# Editing a nanobody against the iron-binding region of desulfoferrodoxin

The starting design is a 118-residue nanobody that sits against surface loops of its target, the ferrous iron-binding region of desulfoferrodoxin.

Target sequence: MLSETIKSGDWKGEKHVPVIEYKKDGDMIEVEVSVGKEVPHPNTPEHHIAWIELYFKPEDGGFPIMVGRVAFTSHSAPITEPKAKFYFKCEKKGKLMALSYCNIHGLWQNEVDVE

Starting nanobody: QVQLQESGGGLVQPGGSLRLSCAASGSTSNIEMMGWYRQVPGKERELVATIYRNGTPRFADSARGRFTISRGNAKNTVYLQMNNLKPEDTAVYYCWSYDDSPDDEYTWGQGTQVTVSS

Computed backbone of the complex, before any changes:
């Protein structure tokens, strides 16, 4: 199962784990997803974070809905940042779920609850 | 193998400045990043600044605007210039390097104490 092979961990010690931070403004939810926040990740054409995806799963039987996806390129000048902000509206509680993809080390995941 | 040697720590008054240096030696050809962490007693280490091989810097929010990071002429030395120091900047500062080889390896220095107090 793909779900059994996607890696996870503590982002404070693992560079690949996407960090999910959010804030609410009424029913608007602002989410920042970043990779390499505490443990820096290389950013070269040969070794970089290629993309991130963000999903929200409402509680009470909701489906994981894609909020968005951002692809990153790597170049010596400019150097991209493996992070993005996303915005969506939902009044329900639920779970934010992120994927990140390293072109060398594959798929990584993280999740946080939205209260 | 990479060896890191920090220097430049010490005691300084609030509003003062310090310049930390870190010299890398050994097998340095694959070092892609160097930078600085700091650790306050009883807390986890936190990233302060990173510099890529091409000289591009990155900063944690706590350091942005007050600190700069640069490379020396030999490119195996990095400097952290810390200005407008505050008591909350008191910590042990560790140099680190990242070797972008198949081993995907980070190396740490021994640390240098920075103390900001009146």

Every structure and outcome here is predicted by computation, and none is measured. Numbering runs sequentially along each chain rather than following an antibody scheme.

The site centres on the target's P40, H41 and P42. Binder M33 lies across all three, T50 and W96 meet the first proline, and Y98 meets the second. From the nanobody's framework, Y37 and L47 hydrogen bond to target E38. Around this patch, binder E44, R58 and D104 form salt bridges with target K12, E81 and K15, respectively. Each variant is built on and compared with the baseline, the best design so far.

## 1. Positions 33 and 58

Changing M to F at position 33 and R to K at position 58 gives a variant that scores far below the baseline. The CDR1 methionine follows the contour of target P40, H41 and P42, which a rigid ring may struggle to do. In CDR2, lysine keeps the charge facing target E81 but has less reach. The variant cannot be placed reliably on the target, so these reasons are inferences from the old contacts.

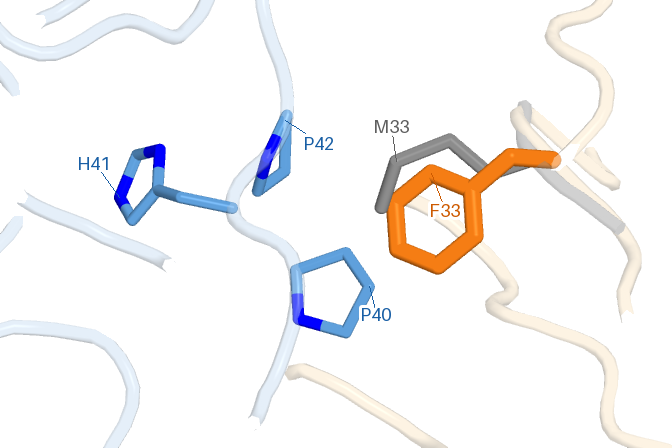
M to F at position 33, with the old side chain gray, the new one orange, and target P40, H41 and P42 blue. The close-ups each come from a single predicted structure, whose polar contacts are dashed; only those that persist from model to model count as bonds in the text.

## 2. Positions 52, 100 and 106

With Y to N at position 52, D to E at position 100 and Y to H at position 106, the modelled interface deteriorates sharply. In the baseline, binder Y52 rests on target I79, and binder Y106 on target K15 and V39. Smaller residues probably cover these surfaces less well, while glutamate may overshoot the hydrogen bond to target H47. No dependable pose emerges to show new contacts.

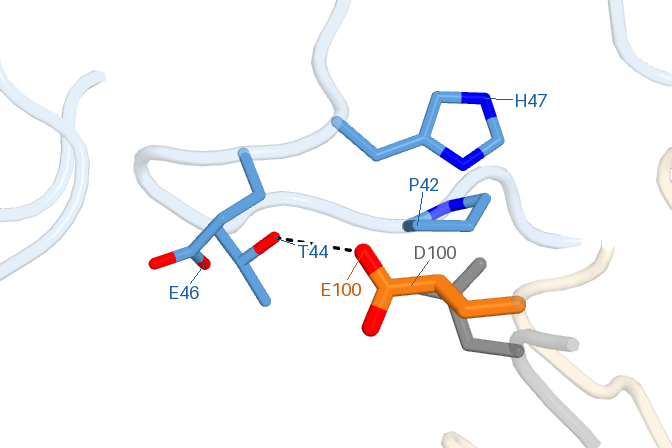
D to E at position 100, beside target P42, T44, E46 and H47.

## 3. Positions 58, 100 and 106

Together, R to F at position 58, D to N at position 100 and Y to V at position 106 are expected to reduce affinity greatly. Phenylalanine cannot form the salt bridge to target E81, and valine lacks the hydroxyl to bond with the backbone of target P40. Asparagine could still bond to target H47, but the placement is too uncertain to tell.

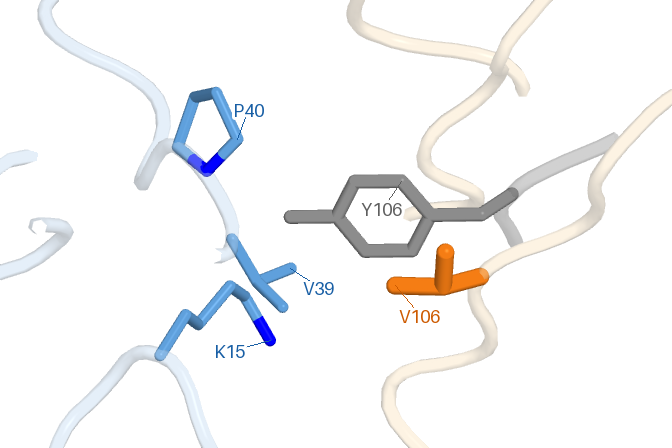
Y to V at position 106, with target K15, V39 and P40.

## 4. Positions 98 and 100

The variant carrying Y to L at position 98 and D to N at position 100 scores far below the baseline. Both edits lie in CDR3, and the model finds no convincing fit. Aromatic faces pack well against proline, so leucine may be a poorer partner for target P42. Removing aspartate's charge may also weaken the hydrogen bond to target H47.

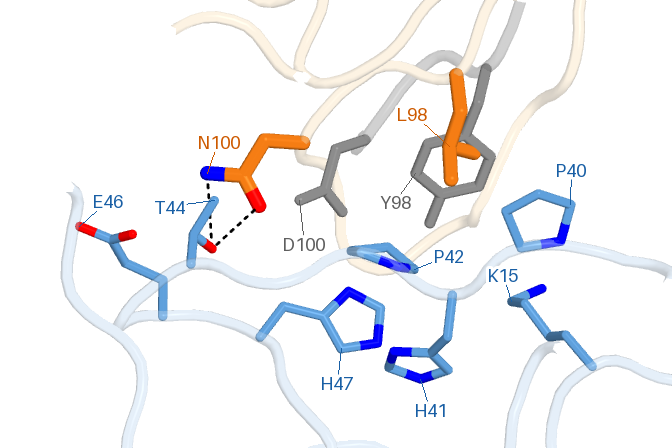
Y to L at position 98 and D to N at position 100, near target K15, P42 and H47.

## 5. Positions 33, 52 and 104

After M to Y at position 33, Y to T at position 52 and D to W at position 104, the modelled interface deteriorates severely. Tryptophan removes the acid paired with target K15, tyrosine may crowd the target's P40 to P42 stretch, and threonine may fall short of target I79. With no trustworthy pose, the three effects cannot be separated.

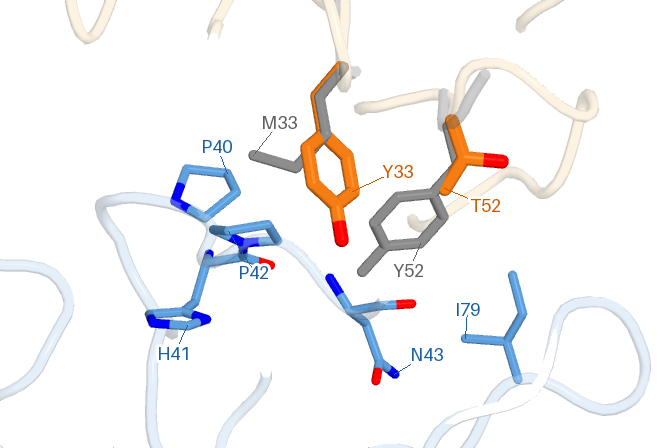
M to Y at position 33 and Y to T at position 52, overlaid on the earlier pose by target P40, H41, P42 and I79.

## 6. Positions 56, 99 and 104

Combining T to N at position 56, D to E at position 99 and D to E at position 104 is expected to enhance affinity. Binder E104 keeps the salt bridge to target K15 and adds a hydrogen bond to target H105, plausibly through its extra methylene. Binder N56 rests on target I79 as threonine did, and position 99 has no steady contact before or after.

Other binder residues adjust too. Y52 gains a hydrogen bond to the backbone of target H41 and packing against target P42, while Y106 trades its bond to the backbone of target P40 for one to target K15. No edit can be credited alone, and all three enter the new baseline.

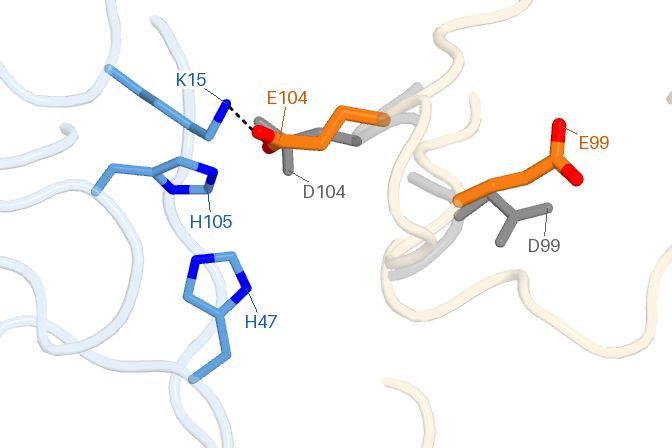
D to E at positions 99 and 104, with target K15, H47 and H105.

## 7. Positions 52 and 98

Introducing Y to W at position 52 and Y to P at position 98 makes the modelled interface deteriorate badly. Binder Y52 now bonds to the backbone of target H41 and lies against target P42 and N43, an arrangement a bulkier indole is unlikely to reproduce. Proline at 98 removes another aromatic ring from target P42 and may bend CDR3. The new contacts remain unresolved.

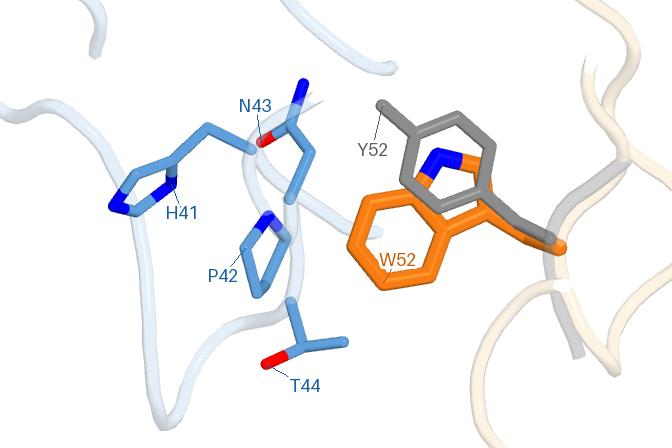
Y to W at position 52, superposed on the earlier pose with target H41, P42, N43 and T44.

## 8. Positions 52, 58 and 106

This variant has Y to T at position 52, R to N at position 58 and Y to W at position 106, and it scores far below the baseline. Threonine is probably too short to reach target H41, and asparagine gives up the charge pairing with target E81. Tryptophan could cover target V39 but lacks the hydroxyl that bonds to target K15. No reliable pose confirms any of this.

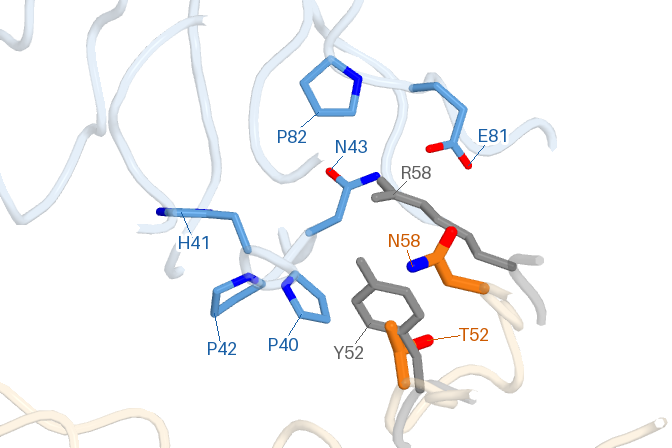
R to N at position 58 and Y to T at position 52, with target H41, P42, N43 and E81.

## 9. Positions 50, 98 and 106

The edits T to S at position 50, Y to L at position 98 and Y to F at position 106 are expected to reduce affinity steeply. Each trims a contacting side chain: a methyl goes near target P40, a ring near target P42, and a hydroxyl near target K15. These modest losses may add up, as the nanobody no longer settles into a clear position.

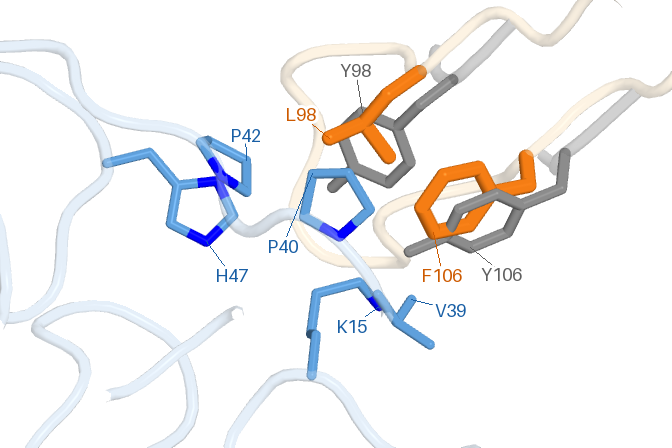
Y to L at position 98 and Y to F at position 106, alongside target K15, V39, P40 and P42.

## 10. Positions 50 and 54

With T to M at position 50 and N to S at position 54, the modelled interface improves. Binder M50 lies against target P40 as threonine did, and its longer, flexible, nonpolar chain may fit the proline ring more closely. Position 54 only grazes target I79 in either form, so methionine is the likelier contributor, though it is not tested alone.

Meanwhile, binder R58 stops packing against target E81 and bonds to the backbone of target G36. Binder E104 loses its bond to target H105, suggesting that contact is dispensable. Both CDR2 edits join the baseline.

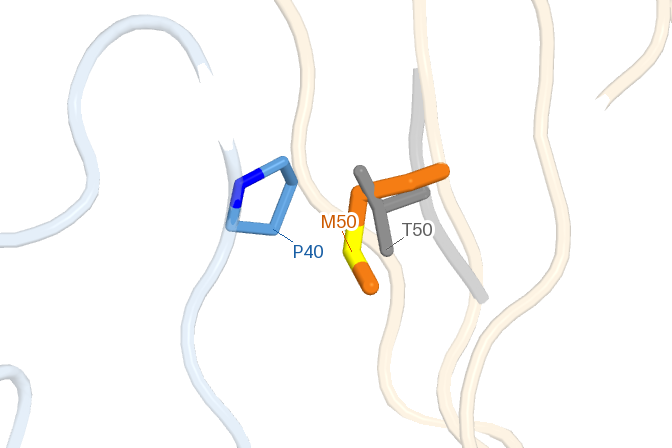
T to M at position 50, next to target P40.

## 11. Positions 52, 58 and 100

A variant with Y to I at position 52, R to K at position 58 and D to Y at position 100 scores far below the updated baseline. The original side chains hydrogen bond to the target's H41 backbone, G36 backbone and H47, respectively. Isoleucine has no polar group to offer, and lysine and tyrosine probably put theirs elsewhere, although the pose is too doubtful to check.

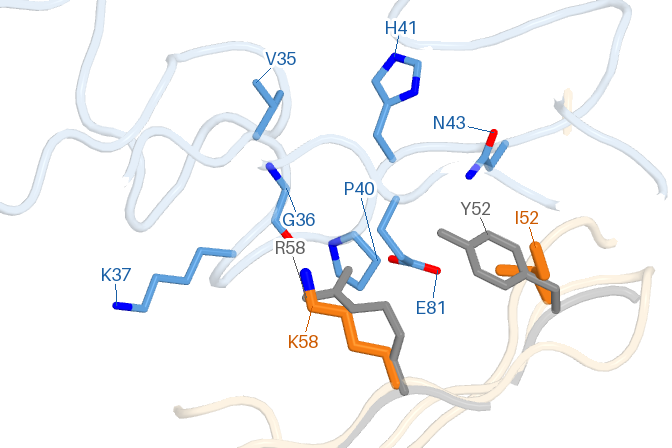
R to K at position 58 and Y to I at position 52, laid onto the earlier pose near target G36, H41, N43 and E81.

## 12. Positions 52 and 104

Pairing Y to N at position 52 with E to R at position 104 is expected to reduce affinity by a wide margin. Asparagine has no ring to lay against target P42 and N43. Arginine puts a positive charge where an acid paired with target K15, so repulsion is plausible, but the model yields no credible arrangement.

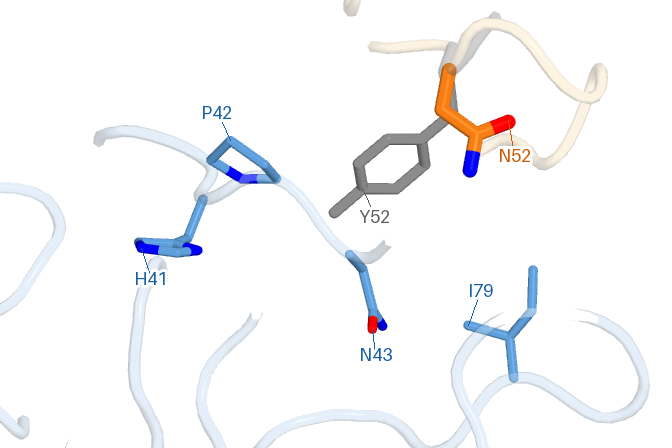
Y to N at position 52, placed on the earlier pose with target H41, P42, N43 and I79.

## 13. Positions 32, 100 and 106

Following E to Y at position 32, D to M at position 100 and Y to V at position 106, the modelled interface deteriorates heavily. Binder E32 only brushes target T44, so the old contacts say little about that edit. Methionine gives up aspartate's polar pairing with target H47, and valine may not reach target V39. Where the variant sits is unclear.

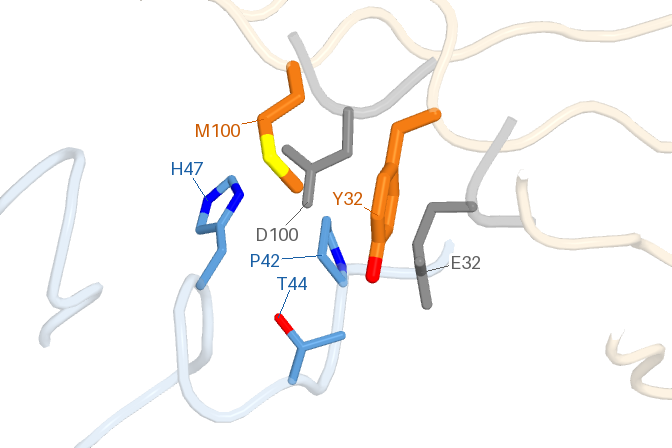
D to M at position 100 and E to Y at position 32, with target P42, T44 and H47.

## 14. Positions 52 and 104

Here the edits are Y to F at position 52 and E to P at position 104, and the variant scores far below the baseline. Phenylalanine keeps the ring but lacks the hydroxyl for the backbone of target H41. Proline removes the salt bridge to target K15 and constrains CDR3. Either edit could explain the loss of a well-defined pose.

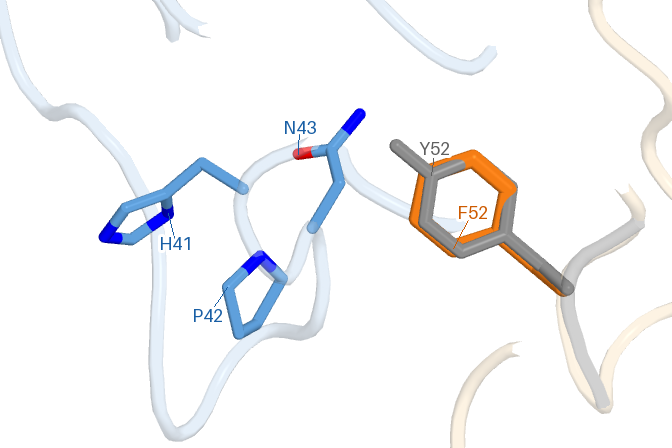
Y to F at position 52, beside target H41, P42 and N43.

## 15. Positions 52 and 104

Making Y to V at position 52 and E to G at position 104 is expected to reduce affinity substantially. Valine offers neither ring nor hydroxyl to the target's H41 to N43 stretch. Glycine has no charge for target K15 and may loosen CDR3. The prediction is too unsettled to assign new contacts.

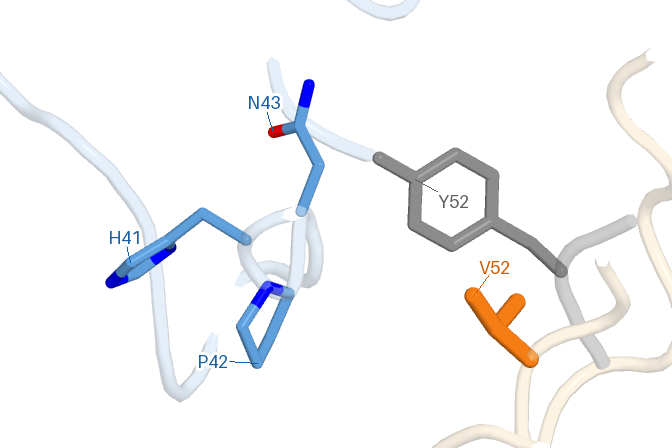
Y to V at position 52, with target H41, P42 and N43.

## 16. Positions 33, 58 and 106

With M to F at position 33, R to K at position 58 and Y to D at position 106, the modelled interface deteriorates drastically. The first two edits repeat variant 1 and may disturb the fit over target P40 to P42 and the bond to target G36. Aspartate also sets a charge where a ring covered the nonpolar target V39. No firm placement is found.

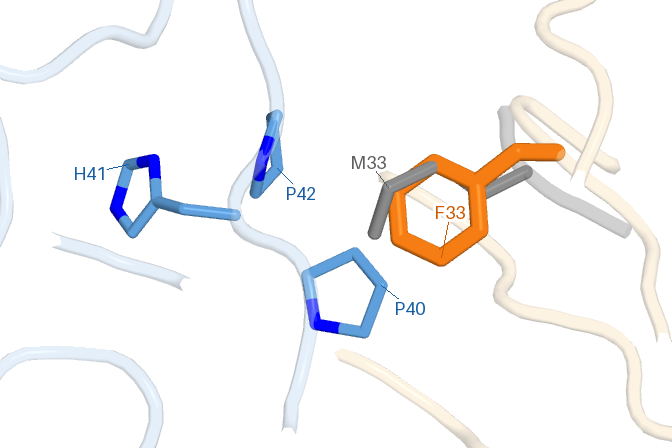
M to F at position 33, near target P40, H41 and P42.

## What this target wants from a binder

The best design is variant 10, carrying M50, S54, N56, E99 and E104. It scores far above the start, although its predicted interface is only moderately confident.

Final nanobody: QVQLQESGGGLVQPGGSLRLSCAASGSTSNIEMMGWYRQVPGKERELVAMIYRSGNPRFADSARGRFTISRGNAKNTVYLQMNNLKPEDTAVYYCWSYEDSPDEEYTWGQGTQVTVSS

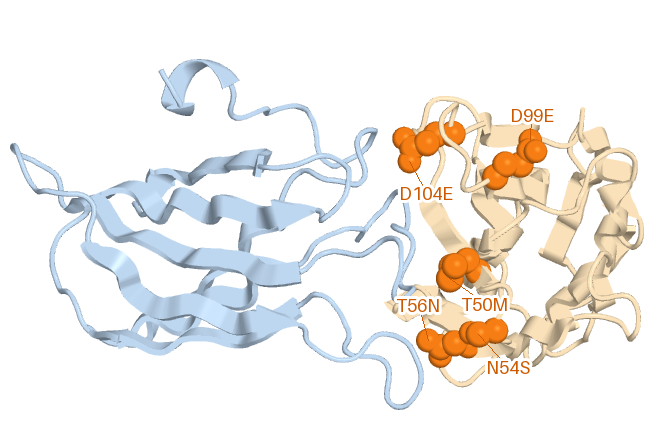
The final complex, with the target pale blue, the binder pale orange and the side chains that differ from the start as orange spheres.

The predictions favor nonpolar and aromatic cover for the target's two prolines. Binder L47, M50 and W96 meet target P40, binder Y52 and Y98 meet target P42, and the binder's flexible M33 spans both. Nearby, binder Y106 covers target V39, and binder N56 rests on target I79.

They also favor polar groups that reach the target's backbone: binder Y37 and L47 at target E38, binder Y52 at target H41, and binder R58 at target G36. Acids suit the rim, where binder E44, D100 and E104 meet target K12, H47 and K15, respectively.

The changes to avoid appear to be aromatic rings at binder position 33, replacement of the tyrosines at 52, 98 and 106, substitution of R58 or D100, and loss of the acid at 104. Each was tried only alongside other edits, so these cautions are inferences. Both predicted gains come from variants that preserve those features and lengthen a side chain already touching the target.